# A nanobody on the helical face of an anti-sigma factor antagonist

A helical surface that mixes greasy side chains with arginines, lysines and glutamates poses a chemical problem: a binder must cover the nonpolar patches without stranding charged groups away from water. The site studied here, on an anti-sigma factor antagonist from Pseudonocardiaceae, was such a surface, and the binder was a nanobody. Every structure and every statement about binding below came from computational prediction, not experiment.

Target sequence: MTTATIDAENDGGHVLLRISGEIDLANASVVQDQIFTAIDNDAVRVSIDLTDVTYLDSSGLRVLFTLAGRLKVLQMELDLVVAPVSPVRRVLEMSGFEPLAAVREG

Starting nanobody: EVQLVESGGGLVQPGGSLRLSCAASDYIGDFLFLGWYRQAPGKGREFVAAIILEIFIVYADSVKGRFTISRDNSKNTVYLQMNSLRAEDTAVYYCAAVRLGPRPRRYWGQGTQVTVSS

Folding the sequences together gives this model.
Amino acid sequence: MTTATIDAENDGGHVLLRISGEIDLANASVVQDQIFTAIDNDAVRVSIDLTDVTYLDSSGLRVLFTLAGRLKVLQMELDLVVAPVSPVRRVLEMSGFEPLAAVREG
Amino acid sequence: EVQLVESGGGLVQPGGSLRLSCAASDYIGDFLFLGWYRQAPGKGREFVAAIILEIFIVYADSVKGRFTISRDNSKNTVYLQMNSLRAEDTAVYYCAAVRLGPRPRRYWGQGTQVTVSS
Repeated sequence: MTTATIDAENDGGHVLLRISGEIDLANASVVQDQIFTAIDNDAVRVSIDLTDVTYLDSSGLRVLFTLAGRLKVLQMELDLVVAPVSPVRRVLEMSGFEPLAAVREG
Repeated sequence: EVQLVESGGGLVQPGGSLRLSCAASDYIGDFLFLGWYRQAPGKGREFVAAIILEIFIVYADSVKGRFTISRDNSKNTVYLQMNSLRAEDTAVYYCAAVRLGPRPRRYWGQGTQVTVSS
């Protein structure tokens, strides 16, 4: 069973979401709902820490692209944190995600 | 291996329009990334527009509202309609594609020159 854990912190309009585990078709919609539930309407900046995500397929990418699009409409900043050497970093680079959010190393 | 061939570049006056085409040697309907980059003289290659995961359309801020990306899967072709062209749009435009698989790979075309000049 594909599982992912999301820990949220909110500090003065800056929301940090730390995600660990795997994201694929089996859990992508649940992960998406958890992410959006954690982001208050008055947030200014959202950081998604993916350093402990061990697997991310096209379903997980769709969650990230959907998040980026919604945050842009809400005028919120988005950045992603990835491990320097990881399959997730490669998938993000190949997908062309870089125009949508800053991607930095954790 | 996927081959990409761009066409439709040329010389155009400011305010004018061009339509770029990128013909692929393989079916494009399920590419992870299908889009356009450009490179002006003396600058690095910069993102212009893409269709991602078949449904997400993304534009660079500098072209939003002026450029439109589209595709015709039956012709294995992606298009870039460029309107209201400006001198700063002068560049070589490159088609790019990515297909996910056991060894995901980015493919590039050879480029087509777009020059916006009076």

Numbering runs sequentially along each chain, with no antibody scheme. Swaps were always in the binder, and each variant was built on and compared with the reference, the best design up to that point.

At the start, the binder's CDR2 lay against the target helix carrying L61, R62 and F65. Binder CDR3 met target E93 and M94, CDR1 touched target L61, S95 and G96, and framework F47 rested on target P99.

## CDR2 and the far end of CDR3

The first variant was F56→L/R106→W. Binder F56, in CDR2, had packed against target R62 and F65, while R106, in CDR3, had hydrogen-bonded to the backbone of target E93. Predicted affinity fell sharply. No reliable binding mode emerged, so neither the lost ring nor the lost arginine could be singled out.

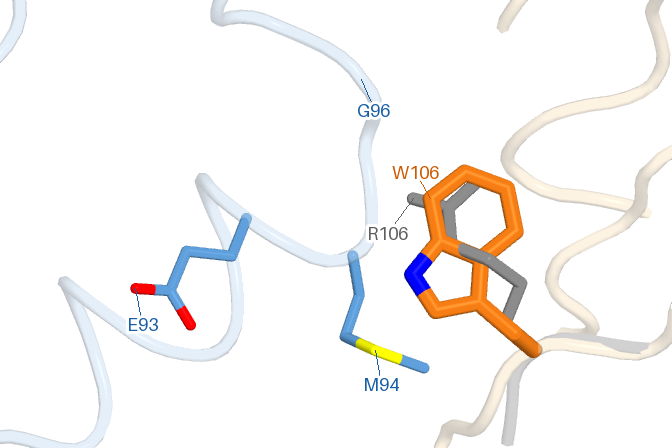
R106→W near target E93, M94 and G96, with the old side chain gray, the new one orange and target residues blue. Only one of the repeated predictions is pictured each time, with dashes for its possible hydrogen bonds; the discussion ignores those that don't recur across predictions.

F56→Y/P104→V added a hydroxyl to that CDR2 ring and replaced a CDR3 proline that had touched target M94. Predicted affinity held about level, and the reference stayed. The binder shifted, bringing Y56 onto target G69 and R70 and V104 onto target L61 and S95. Contacts gained and lost elsewhere may have cancelled.

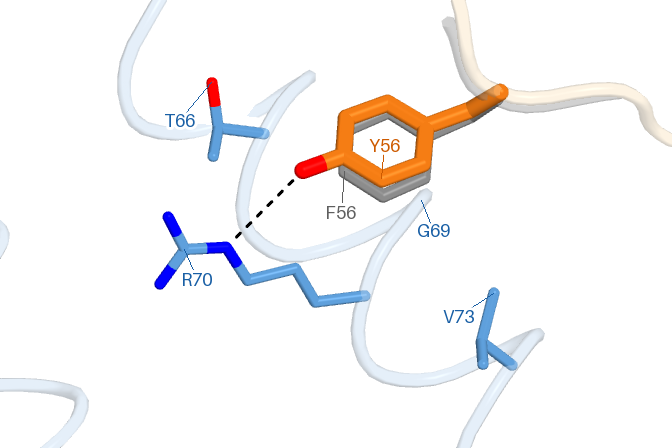
F56→Y with target T66, G69, R70 and V73.

In R105→Y/R106→H, two CDR3 arginines were exchanged: the first had only grazed target M94, and the second had bonded to the target E93 backbone. A steep fall in predicted affinity followed, and the complex could not be modelled with confidence. Removing two positive charges near the target's glutamates was one plausible cause.

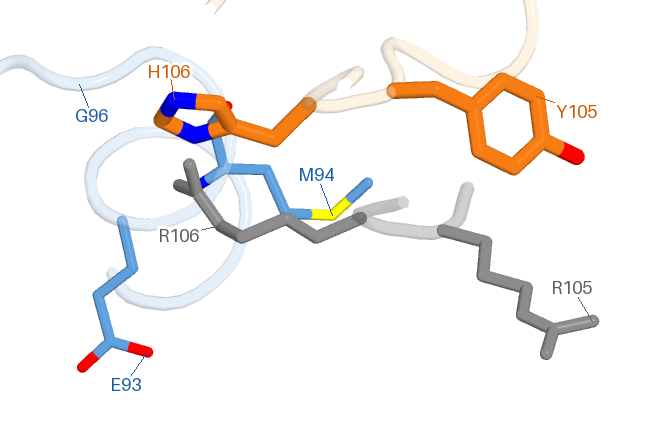
R105→Y/R106→H beside target E93, M94 and G96.

L53→F/V58→T altered two CDR2 residues. Binder L53 had nestled among target S58, L61, R62 and F65, and V58 had touched target L100. Predicted affinity fell, and the placement became uncertain. A ring may have crowded the leucine's site, or threonine's hydroxyl may have suited a nonpolar partner poorly.

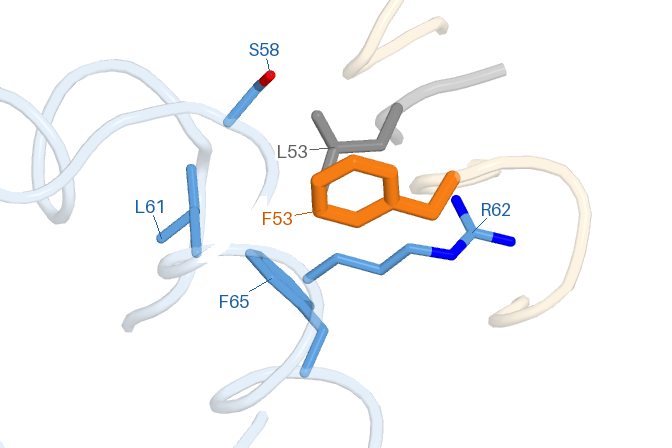
L53→F among target S58, L61, R62 and F65.

L53→I/R106→P changed the same leucine, together with the arginine bonded to target E93. Predicted affinity dropped a long way, with no dependable pose. Isoleucine branches closer to the backbone than leucine, and proline restricts a loop while offering no hydrogen-bond donor, so either could have been responsible.

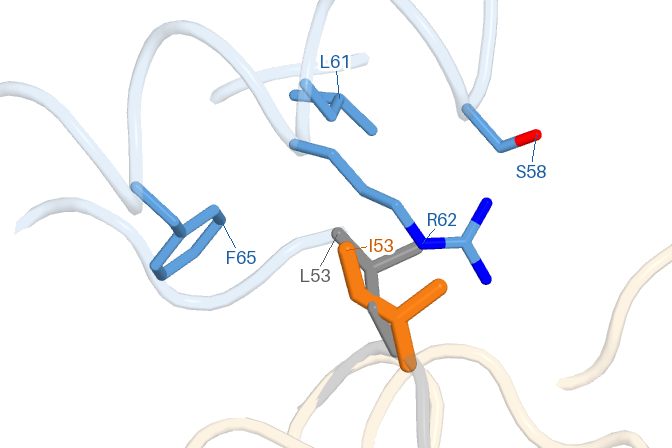
L53→I with target S58, L61, R62 and F65.

I52→L/R106→W paired a change at CDR2 I52, which had leaned on target F65, with replacement of the arginine at target E93. The fall in predicted affinity was large, and the binder found no settled position. Every variant lacking R106 had now fared badly, which suggested that it mattered, though it was never swapped alone.

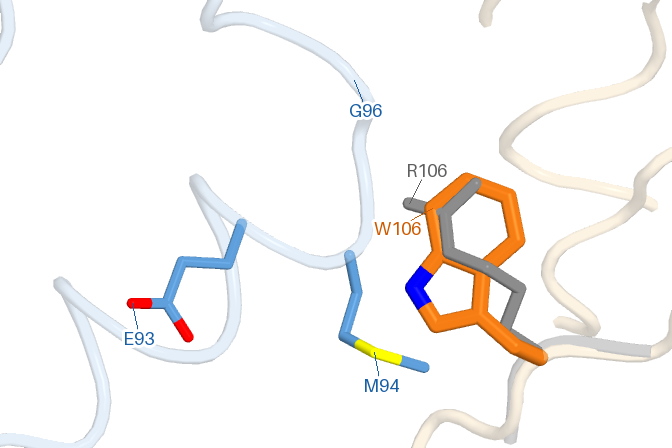
R106→W near target E93, M94 and G96.

L53→F/F56→L exchanged the side chains of two CDR2 residues that had both packed on target R62 and F65. Predicted affinity fell, again without a trustworthy pose. The loop's composition was unchanged, so the placement of each shape probably mattered more than overall greasiness.

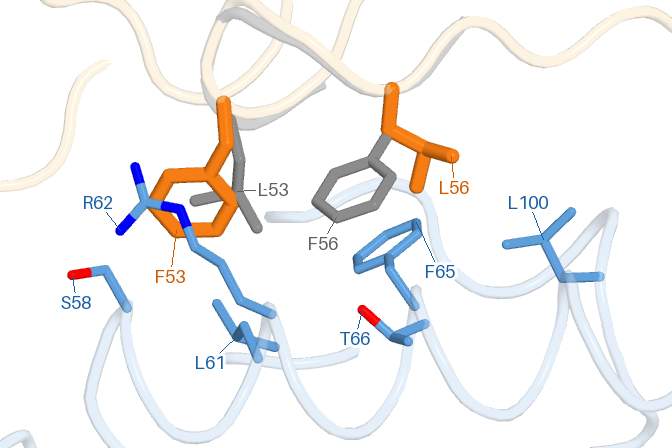
L53→F/F56→L with target residues including L61, R62, F65 and T66.

F56→Y/V58→F changed the ring that had met target R62 and F65 and enlarged the valine on target L100. Predicted affinity rose sharply, and this variant became the reference. In a shifted pose, binder Y56 lay on target G69, R70 and V73, and F58 spanned target A68, G69, K72 and L100. Binder L32 and F33 also reached target F65.

Glycine and alanine leave room on a helix for rings to lie close, which probably suited this pair. Y56 had brought no gain alongside V104, pointing to F58 or to the two rings together.

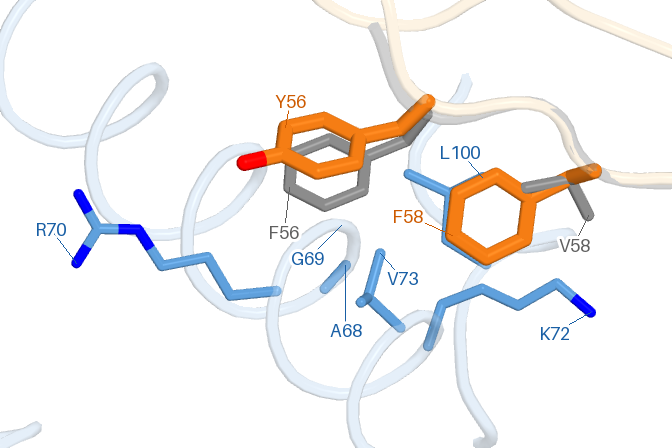
F56→Y/V58→F against target A68, G69, R70, K72, V73 and L100.

## CDR1 and the patch around target F65

L32→I/F33→L changed two CDR1 residues. Binder L32 had touched target L61 and F65, and F33 had touched target F65 and G96. Predicted affinity fell steeply. Both new side chains sat on target S95 in a displaced pose, and binder F47 and I52 lost target P99 and L100. The pair seemed unable to hold the earlier alignment.

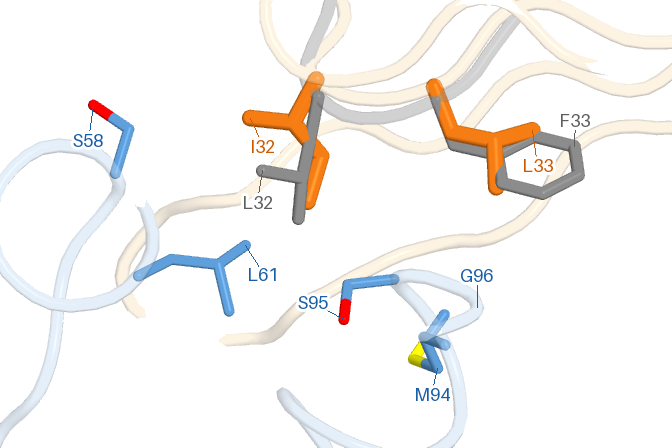
L32→I/F33→L near target L61, M94, S95 and G96.

F33→N/L100→I replaced the ring on target F65 and G96 and a CDR3 leucine, binder L100, that had packed on target S58 and R62. Little changed in predicted affinity, so the reference was kept. N33 hydrogen-bonded to the backbone of target S95 and G96, while I100 only brushed the leucine's partners. Polar bonds may have offset the lost packing; a ring at 33 appeared dispensable.

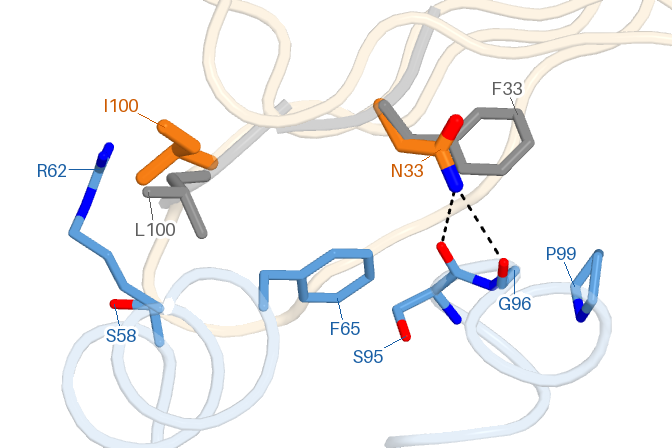
F33→N/L100→I with target S58, R62, F65, S95 and G96.

L32→I/F58→Y altered the leucine on target L61 and F65 and the ring on target A68, G69, K72 and L100. The result was a large fall in predicted affinity. The pose moved: Y58 met target F65 and L100, I32 again landed on target S95, and binder F47 again left target P99. This repetition cast suspicion on isoleucine's branching at 32, without clearing the added hydroxyl.

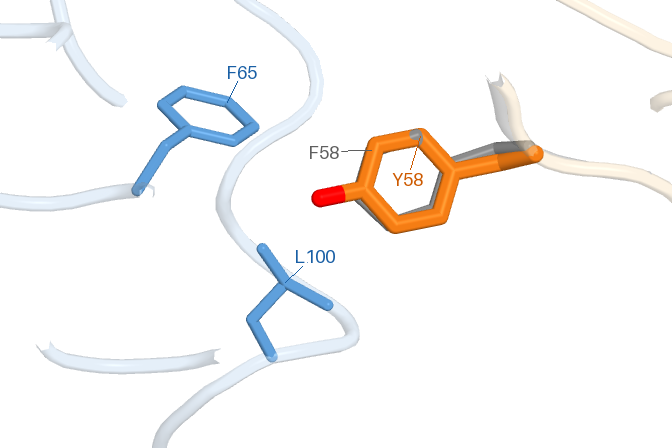
F58→Y with target F65 and L100.

## CDR3 and the neighbouring loops

G101→R/P104→V lay wholly within CDR3. Binder G101 had made a backbone hydrogen bond to target S58, and P104 had touched target L61. Predicted affinity rose, and both swaps were carried forward into a new reference. V104 packed on target L61 and S95, R101 made no lasting contact, and binder F33 left target F65. Valine's wider contact may have helped, but the contacts did not fully explain the gain.

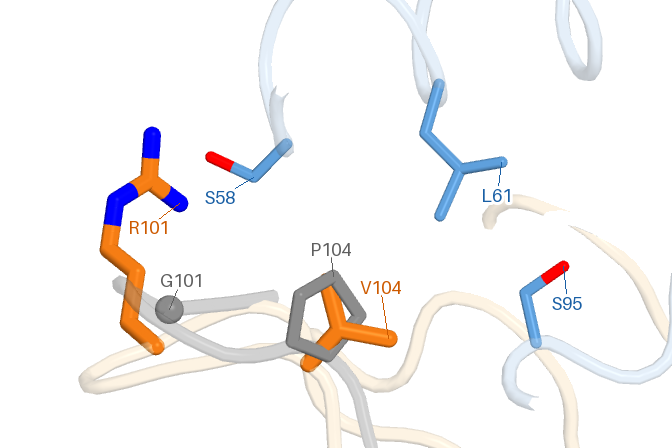
G101→R/P104→V near target S58, L61 and S95.

V98→Q/L100→Y put larger, more polar side chains in CDR3, where binder V98 had rested on target S95 and binder L100 on target S58. Predicted affinity fell heavily, and no convincing complex formed. Crowding at either position was a possible reason.

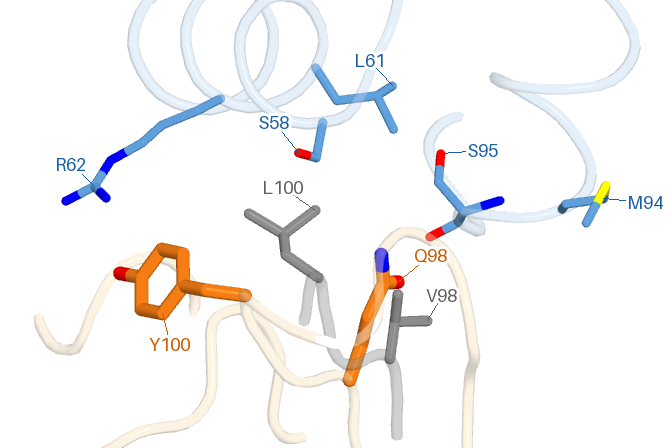
V98→Q/L100→Y with target S58, L61, R62, M94 and S95.

L53→Q/L100→G replaced the binder leucine now lying on target R62, F65 and T66, and the one on target S58. Down went predicted affinity, by a wide margin. Q53 kept R62 and F65 and hydrogen-bonded to the side chain and backbone of target T66, but G100 scarcely reached target S58 and binder Y56 lost target V73. The new bonds apparently did not repay the lost nonpolar surface.

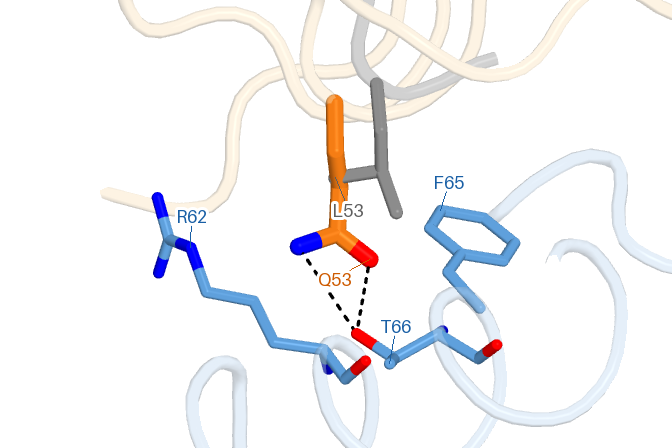
L53→Q beside target R62, F65 and T66.

Y56→V/L100→F removed the ring on target G69, R70 and V73 and enlarged the binder leucine on target S58. Predicted affinity fell far below the reference. V56 touched target G69 and K72, while F100 spread across target S58, L61, R62 and F65. Binder L32 lost target L61, and L53 lost target R62 and F65, so the new ring may have displaced useful packing.

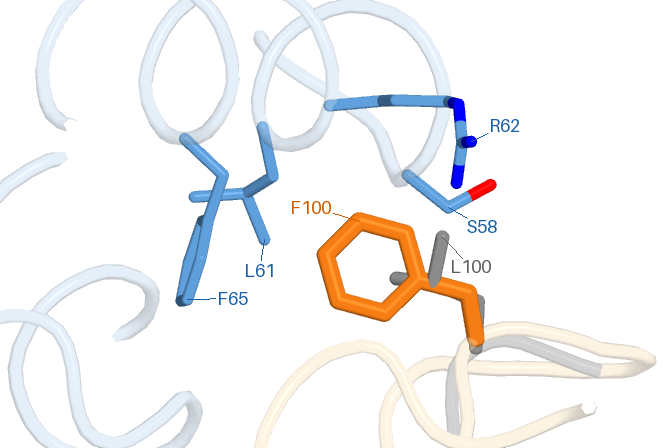
L100→F over target S58, L61, R62 and F65.

I52→Q/F58→K made two nonpolar CDR2 residues polar. Binder I52 had touched target F65 and L100, and F58 had covered target A68, G69, K72 and L100. Predicted affinity plunged, leaving no credible pose. Both swaps probably weakened the cover over target L100, and the lysine may also have been repelled by target K72.

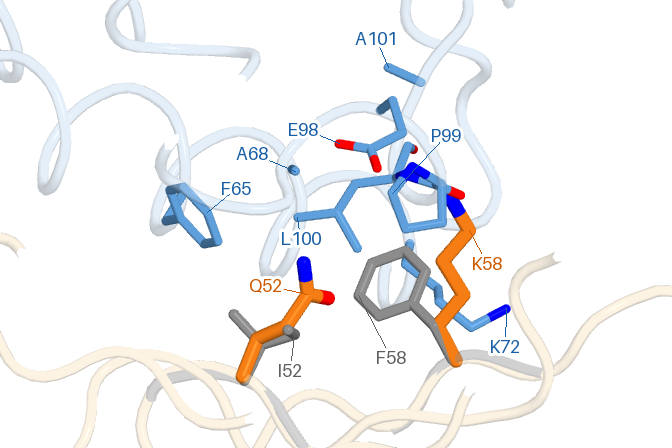
I52→Q/F58→K with target residues including F65, A68, K72 and L100.

L32→H/V98→T changed the CDR1 leucine on target L61 and F65 and the CDR3 valine on target S95. Predicted affinity was essentially unchanged, and the reference stood. H32 made only glancing contact with target R62 and F65. T98, similar in shape to valine, kept its packing on target S95 and added a hydrogen bond to that backbone, perhaps compensating.

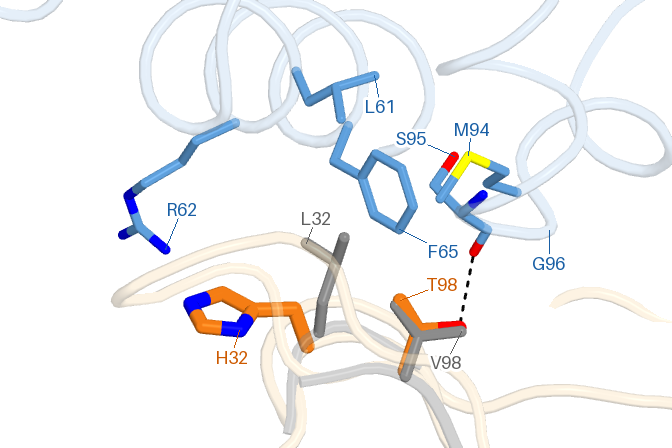
L32→H/V98→T near target L61, R62, F65 and S95.

## The interface as a whole

The best design carried F56→Y/V58→F/G101→R/P104→V. Its predicted affinity had risen far above that of the start, and its interface was modelled with confidence.

Best nanobody: EVQLVESGGGLVQPGGSLRLSCAASDYIGDFLFLGWYRQAPGKGREFVAAIILEIYIFYADSVKGRFTISRDNSKNTVYLQMNSLRAEDTAVYYCAAVRLRPRVRRYWGQGTQVTVSS

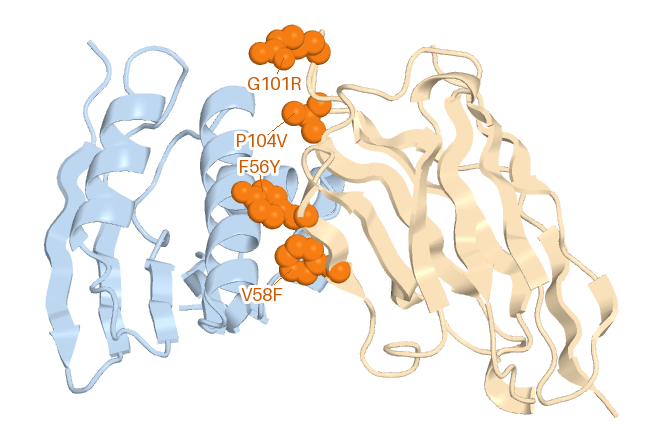
The final complex, with the target pale blue, the binder pale orange and side chains that differ from the start as orange spheres.

Because swaps came in pairs, preferences at single positions remained inferences. The predictions favored a nonpolar CDR2 core: binder Y56 and F58 as rings over the target helix around G69, I52 bridging target F65 and L100, and L53 on target R62, F65 and T66. Binder L32 and V104 covered target L61, and F47 covered target P99. At the edge, binder R106 formed a salt bridge with target E98, and framework Y37 hydrogen-bonded to the same glutamate. Binder K64 sat near the like charge of target K72, but no swap tested it.

Small polar residues at binder 33 and 98 were tolerated where they could bond to the target backbone around S95, as was histidine at 32. The predictions favored keeping R106, L53 and a medium aliphatic side chain at binder 100. They disfavored variants with isoleucine at 32, a nonaromatic residue at 56, polar replacements in the CDR2 core, or a ring or glycine at binder 100.